# Refining a minibinder against a Nostocales DNA primase

The target is a DNA primase from Nostocales, possibly just one domain of it: MLERAEGLLLRIYLHCPEQREAILNALEERDLQFSLSHHRFLWQKIIELTIEQIDLISNLQDRYLELAEDLNLVSHLFHLNEKSKKDIMRTPQVVQAAIACMERVMREKRYRHFLELWQETDPEAEPERWQSYYQAFYTEKLQLQELDRQRQFSITDLV

The starting design is a 65-residue minibinder: SLFNGFSNEELVDAALVVMEAIKYGYINEEQIEFLKDFFEDVRNGEIVLTEEQAEEILEALEELQ

Here is the predicted structure of the unmutated complex.
Amino acid sequence: MLERAEGLLLRIYLHCPEQREAILNALEERDLQFSLSHHRFLWQKIIELTIEQIDLISNLQDRYLELAEDLNLVSHLFHLNEKSKKDIMRTPQVVQAAIACMERVMREKRYRHFLELWQETDPEAEPERWQSYYQAFYTEKLQLQELDRQRQFSITDLV
Amino acid sequence: SLFNGFSNEELVDAALVVMEAIKYGYINEEQIEFLKDFFEDVRNGEIVLTEEQAEEILEALEELQ
């Protein structure tokens, strides 16, 4: 799922200039990073070119294809597929959904990371660090539980 | 922009991502309308699913129940 969500977000950024500000704001507001290393690498190049105000697609293809083998994992994002047969892609809704998937994965990773740190910390030797890790993973746990409680949906109206 | 370079494969990916977001509690009326439009296009044959894509869509729908 994360490969799909991050890939769509990167593809929308590359091909839909009107969505770029919304994507940048969403990532910044939530302190999100791409989780997959090849997506992080591509994103860093995109940001470098955005700062330079250079044409993204042609410059990425030129620089990227010169590096050839190491970058074939993201090369498919640069291709324009056949046009959508219908203007049903609600790009803002897809951006919001992709960001939501990334945020959920980030919170799950942070929960697990801080829980492990807490379990490894001696509360008698390092009481402030122990308490800090406890608060961190407990905060993430509460937010994950709140998201699960809000989920009430029936698919019968969709199909 | 009115231009959208998304293929049918990318539309299927978008539908799966939207269903995953709904599974995580990120639901709004516009995402539901997106899915309604997507499934109508599948029923009408405007989007032809591969066997693998159909299996992924069915699994995602089952997880939303």

All structures and binding outcomes here are computational predictions, unconfirmed by measurement.

The site is a group of target helices flanked by loops. Binder helix 1 lies across it, setting Val17 among the target's Ala5, Leu8, Ala97 and Ala98, while binder Glu10 and Asp13 form salt bridges with target Arg11 and Arg4. Helix 2 runs past the target's Arg90, Gln93 and Val94. Together with helix 3, it also holds the target's hydrophobic C-terminal stretch, which presents Phe153, Ile155, Leu158 and Val159.

Each trial modifies the best design so far, called the baseline, and is compared with it.

## Trial 1: A21L

For the A21L variant, predicted binding deteriorates. Ala21, in binder helix 1, rests against target Ala97, and with leucine there the binder cannot be placed reliably. Facing alanines let helices approach closely, so there is probably no room for the larger side chain. Ala21 stays.

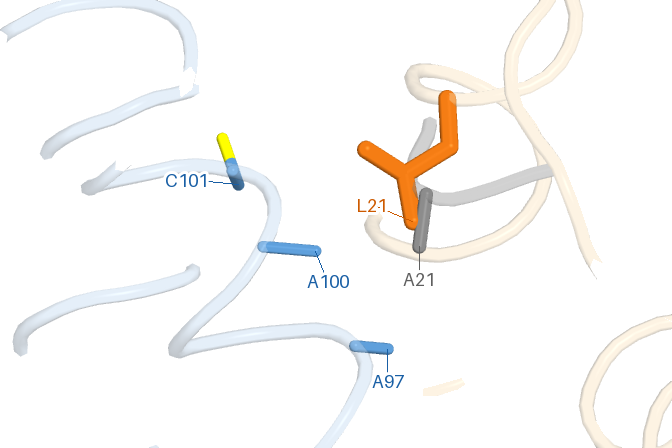
A21L with target Ala97, Ala100 and Cys101, showing the old side chain in gray, the new one in orange and the target residues in blue. In every panel, a dashed line is a polar contact in that particular model; the text counts only contacts that most of the models share.

## Trial 2: S1N, V17I and I27G

Together, S1N, V17I and I27G are predicted to favor binding. In helix 1, Ile17 keeps valine's contacts with target Arg4, Ala5, Leu8, Ala97 and Ala98, though not Met1. Binder position 1 makes no lasting contact either way, and glycine at loop position 27 gives up isoleucine's contact with target Phe153. Binder Phe6 and Leu61 also lose target Arg11 and Ile155, respectively.

Isoleucine may fill the largely hydrophobic pocket better, or glycine may relax the loop, but their effects cannot be separated. All three changes enter the baseline.

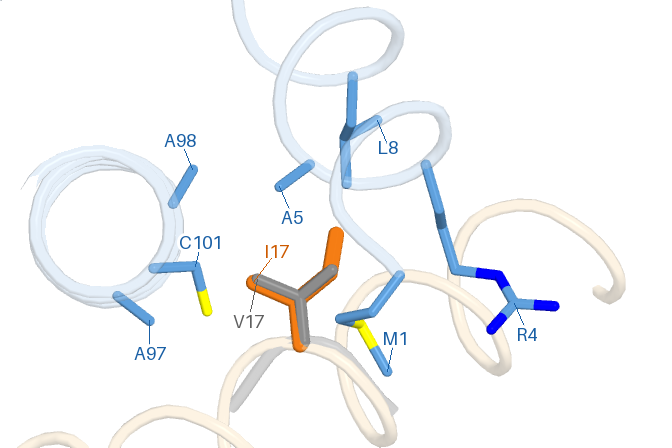
V17I among target Met1, Arg4, Ala5, Leu8, Ala97, Ala98 and Cys101.

## Trial 3: F6Y, V18Y and E33D

Against the baseline, the variant with F6Y, V18Y and E33D is expected to bind more weakly. Binder loop residue Phe6 lies against target Ile12 and Met89, whereas Tyr6 leans on Ile88 and hydrogen-bonds to the backbone of Asp87 and Ile88. In helix 1, Tyr18 adds target Gln93 and Val94 to valine's contact with Ala97. In helix 2, Asp33 loses glutamate's marginal contact with target Arg90.

Binder Ala14 and Phe34 both lose target Val94, so the bulky Tyr18 may be displacing its neighbors, although no single change can be blamed. None is kept.

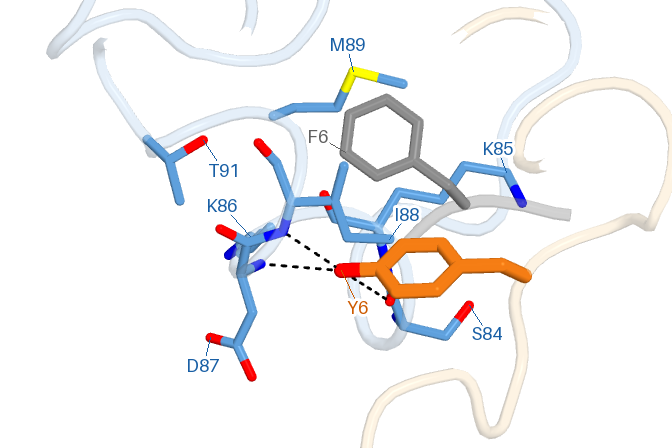
F6Y beside the target loop that includes Asp87, Ile88 and Met89.

## Trial 4: Y24N

Variant Y24N behaves in the model as roughly equivalent to the baseline. At the end of binder helix 1, Tyr24 lies against target Arg104. Asparagine keeps that contact and adds a backbone hydrogen bond to the same residue, suggesting that the ring is dispensable here. With no clear gain, the baseline retains tyrosine.

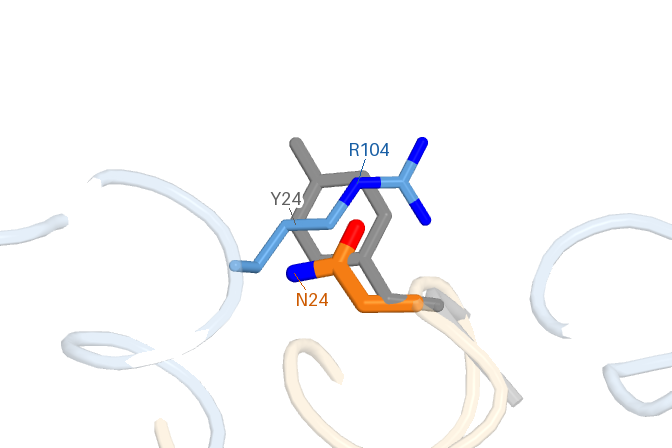
Y24N next to target Arg104.

## Trial 5: G25S

With G25S, the complex is predicted to form less readily. Gly25, in the loop after binder helix 1, only grazes target Leu147, Gln150 and Arg151. The serine variant gives no trustworthy bound arrangement to inspect. The turn may need a backbone conformation that glycine adopts easily, or may lack space for a side chain. The change is dropped.

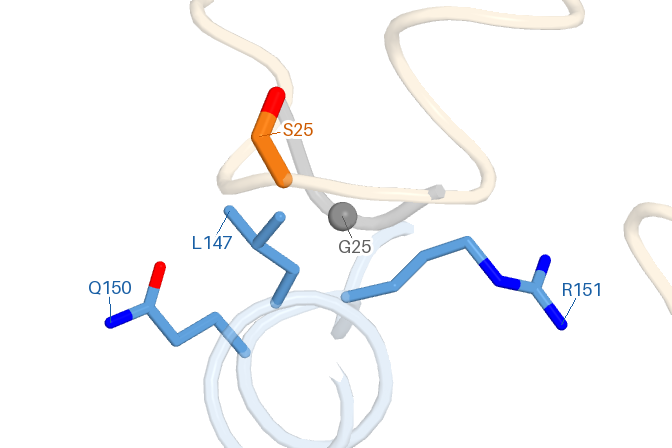
G25S near target Leu147, Gln150 and Arg151.

## Trial 6: G25D

Placed in the baseline, G25D seems unfavorable to predicted binding. Glycine's light contacts with the target again give way to an uncertain placement of the binder. Since neutral serine also does worse, losing glycine is a likelier cause than adding charge. Gly25 remains.

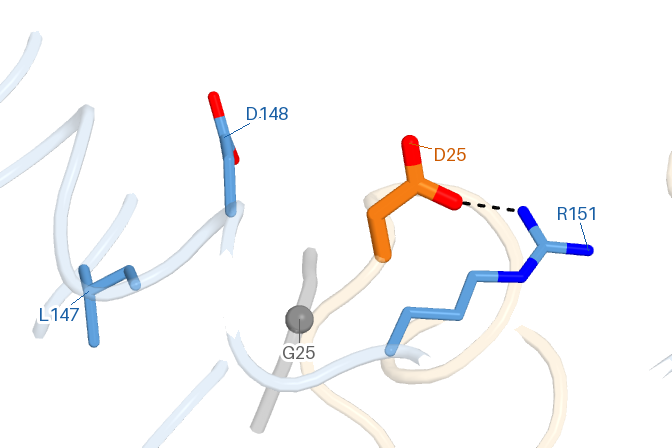
G25D near target Leu147, Asp148 and Arg151.

## Trial 7: F6N, L35I and I47Y

For the variant combining F6N, L35I and I47Y, computed binding deteriorates. Asn6 loses phenylalanine's hydrophobic contacts with target Ile12 and Met89, while Ile35 in helix 2 still meets target Leu158. Binder loop position 47, previously unengaged, now touches target Lys83 and hydrogen-bonds to Asp87.

The binder shifts, picking up contacts with target Leu80 and Asn81 but losing a backbone hydrogen bond between its Glu63 and target Arg151. Removing the Phe6 ring is a plausible cost, though it is not tested alone. The baseline stands.

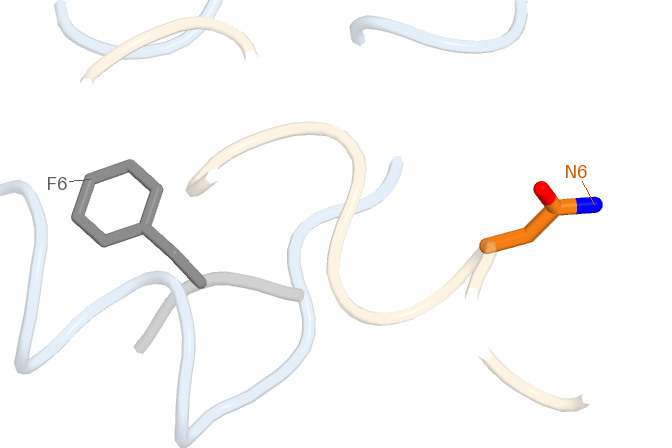
F6N, with the old binder laid onto the new pose and no target residue close enough to draw.

## Trial 8: R43K

R43K, in binder helix 2, is predicted to disfavor binding. Arginine hydrogen-bonds to the backbone of target Leu158, which lysine merely brushes. The charge is conserved, so the reach and geometry of the guanidinium group probably matter. Arg43 is retained.

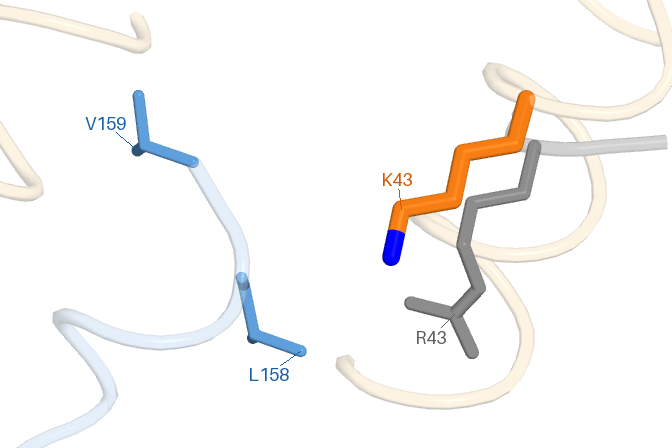
R43K beside target Leu158 and Val159.

## Trial 9: E30I

Compared with the baseline, the E30I variant binds more weakly in the prediction. Glu30, early in binder helix 2, has only a glancing contact with target Gln93, and the isoleucine variant has no dependable docking position. So small a contact does not explain the result, though this spot may prefer a polar residue. The change is discarded.

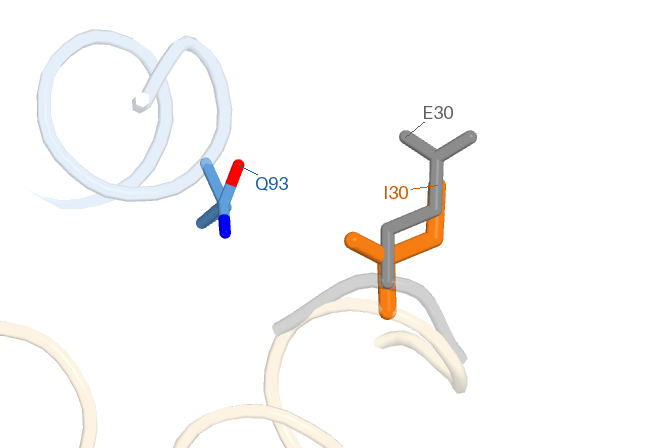
E30I next to target Gln93.

## Trial 10: N8D

Variant N8D is modelled as an improved binder. Asn8, at the start of binder helix 1, has no persistent partner on the target, whereas aspartate hydrogen-bonds to target Ser84. A carboxylate is a strong acceptor, and negative charge also suits a helix N-terminus, so both effects may contribute. Although binder Phe34 loses its contact with target Val94, N8D joins the baseline.

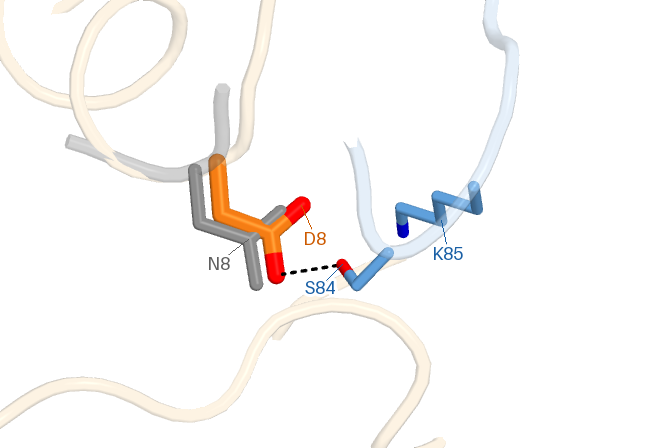
N8D beside target Ser84 and Lys85.

## Trial 11: D37E

With D37E, the complex is expected to form more readily. Asp37 in binder helix 2 already makes a salt bridge with target Arg90. Glutamate preserves it and also lies against target Ile88. The extra methylene apparently adds packing without sacrificing the charge pair, and D37E is carried forward.

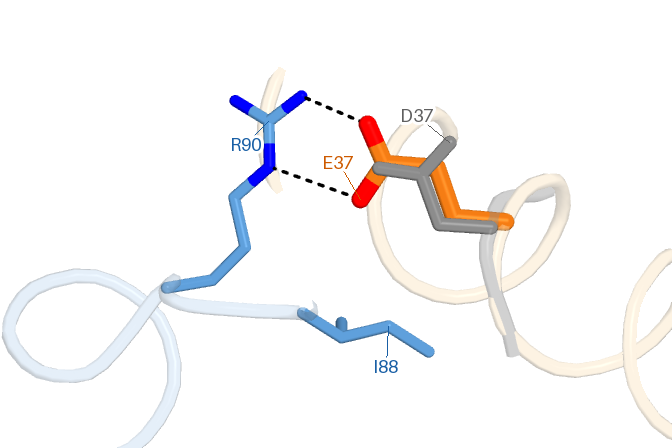
D37E with target Ile88 and Arg90.

## Trial 12: K36N

In this baseline, K36N appears strongly unfavorable to predicted binding. Lys36 in binder helix 2 only skims target Leu158, while asparagine settles against it, as does binder Ile32. Farther away, however, binder Asp8 loses its hydrogen bond to target Ser84, and binder Tyr24 loses both its contact with target Cys101 and its backbone hydrogen bond to Arg104. The local gain seems to come at the expense of the wider interface. Lys36 stays.

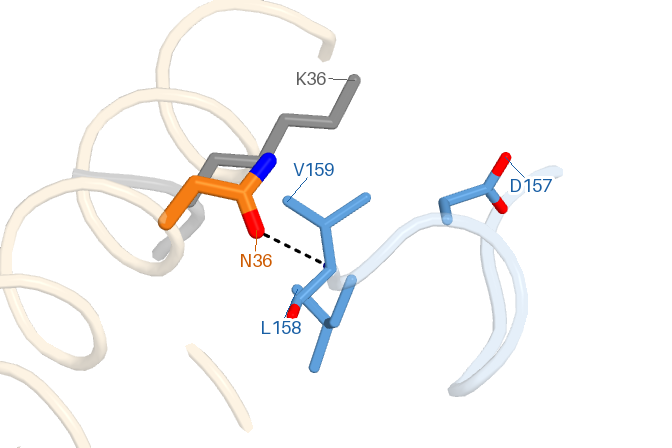
K36N near target Asp157, Leu158 and Val159.

## Trial 13: E10F

For the E10F variant, predicted binding deteriorates sharply. Glu10 in binder helix 1 lies along target Arg11, forms a salt bridge with it and hydrogen-bonds to Asn81. Phenylalanine can make neither polar interaction and instead meets target Leu8, Ile12, Asp87 and Ile88.

The binder moves and finds other contacts, but its Phe3 leaves target His15 and Cys16, and its Phe6 loses a backbone-to-backbone hydrogen bond with target Ser84. Glutamate probably helps hold this end of the binder in register, and it is kept.

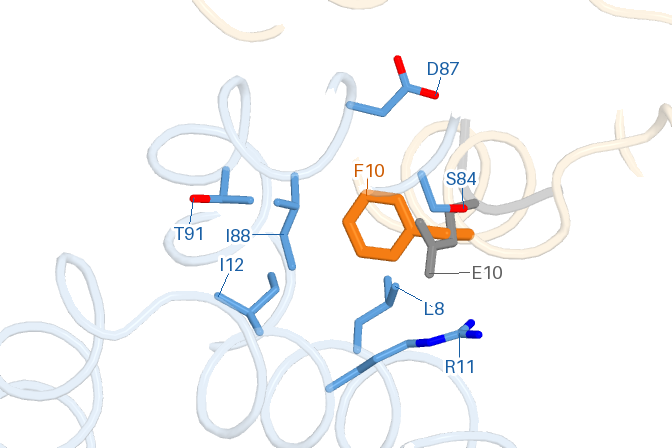
E10F among target Leu8, Arg11, Ile12, Asp87 and Ile88.

## Trial 14: L16A

L16A, in binder helix 1, is computed to disfavor binding by a wide margin. Leucine rests against target Arg4, whereas alanine scarcely reaches Arg4 or Met1. Hydrogen bonds from binder Phe6 and Asp8 to target Ser84, and from binder Glu30 to target Gln93, also disappear. Leucine may steady the helix by covering the arginine's aliphatic stem. The baseline is unchanged.

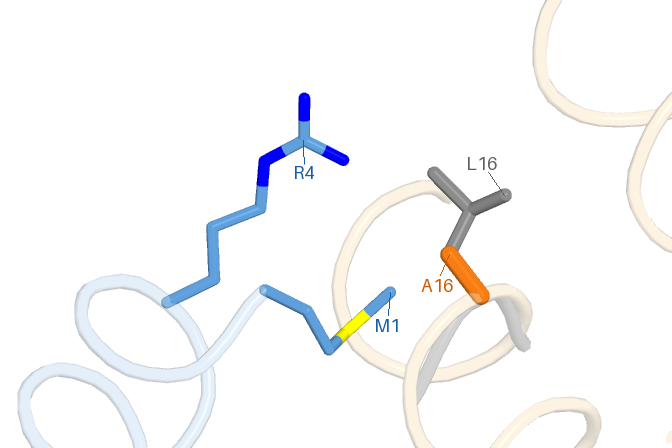
L16A beside target Met1 and Arg4.

## Trial 15: I22M

Set against the baseline, the I22M variant is predicted to bind far more weakly. At this helix 1 position, both side chains contact target Phe153, so the local contacts offer no explanation. The losses are distant: binder Phe3 leaves target His15 and Cys16, and the backbone bond between binder Phe6 and target Ser84 breaks. Flexible methionine may brace the assembly less well than branched isoleucine, which remains.

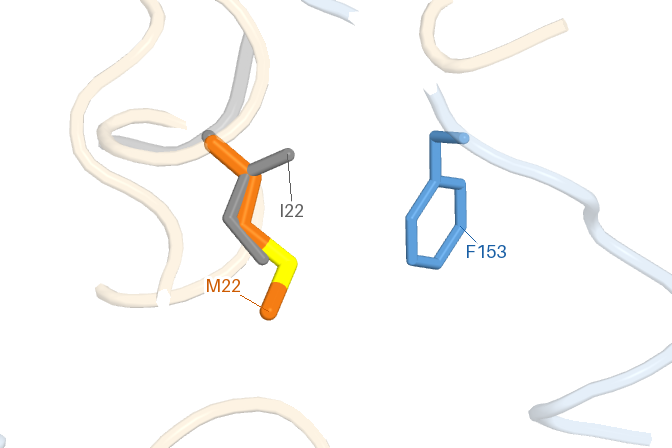
I22M next to target Phe153.

## Trial 16: I32V

Variant I32V behaves as a compromised binder in the model. Valine, like isoleucine, reaches target Phe153 from binder helix 2. Elsewhere, binder Phe6 gains a contact with target Met89 but loses its backbone bond to Ser84. Removing a methyl group may loosen the fit around Phe153, though the contacts do not show this directly. Ile32 is kept.

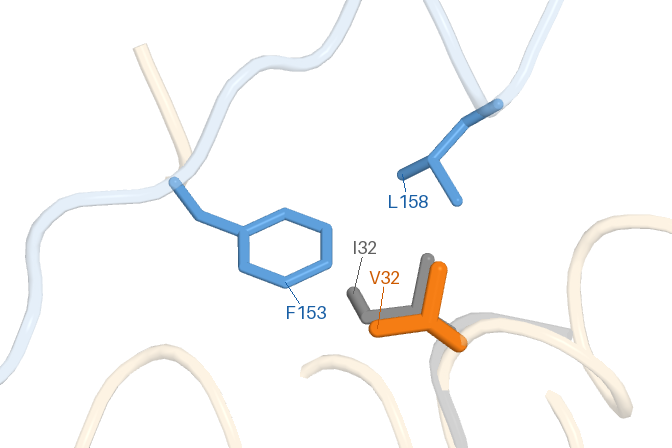
I32V with target Phe153 and Leu158.

## The final design and what the target wants

The best design is the baseline from trial 11, carrying S1N, N8D, V17I, I27G and D37E. Its predicted binding is far better than that of the starting design, and its interface is modelled with confidence.

Its sequence is: NLFNGFSDEELVDAALIVMEAIKYGYGNEEQIEFLKEFFEDVRNGEIVLTEEQAEEILEALEELQ

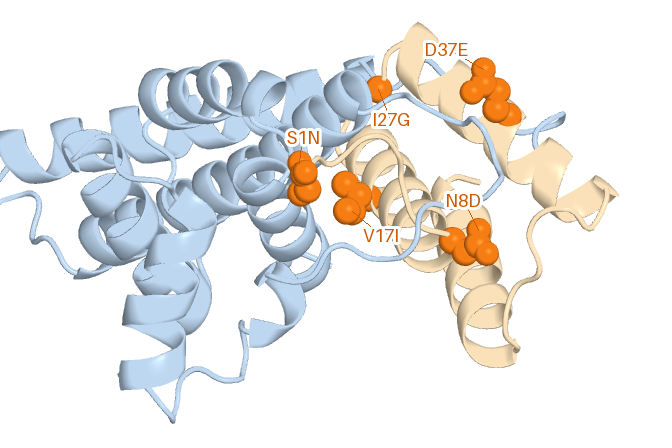
The whole final complex, with the target in pale blue, the binder in pale orange and the side chains that differ from the start as orange spheres.

The predictions favor a closely fitted hydrophobic face on binder helix 1. Ile17, introduced alongside other changes, sits among target Ala5, Leu8, Ala97 and Ala98, with a small alanine at binder position 21 and a full-sized leucine at 16 against target Arg4. At the target's Phe153, they prefer isoleucine at binder positions 22 and 32, where even conservative replacements do worse.

Around this core, they favor acidic binder residues with specific target partners: Asp8 for Ser84, Glu10 for Arg11 and Asn81, and Glu37 for Arg90 and Ile88. They also support keeping the binder's Gly25, Glu30, Lys36 and Arg43, and less directly Phe6, while position 24 accepts tyrosine or asparagine.

They argue against added bulk at binder position 21, a side chain at 25, and hydrophobic replacements for the glutamates at 10 and 30. Every large predicted loss also comes with a broken hydrogen bond to target Ser84, which suggests favoring changes that leave the binder's N-terminal region seated on that loop.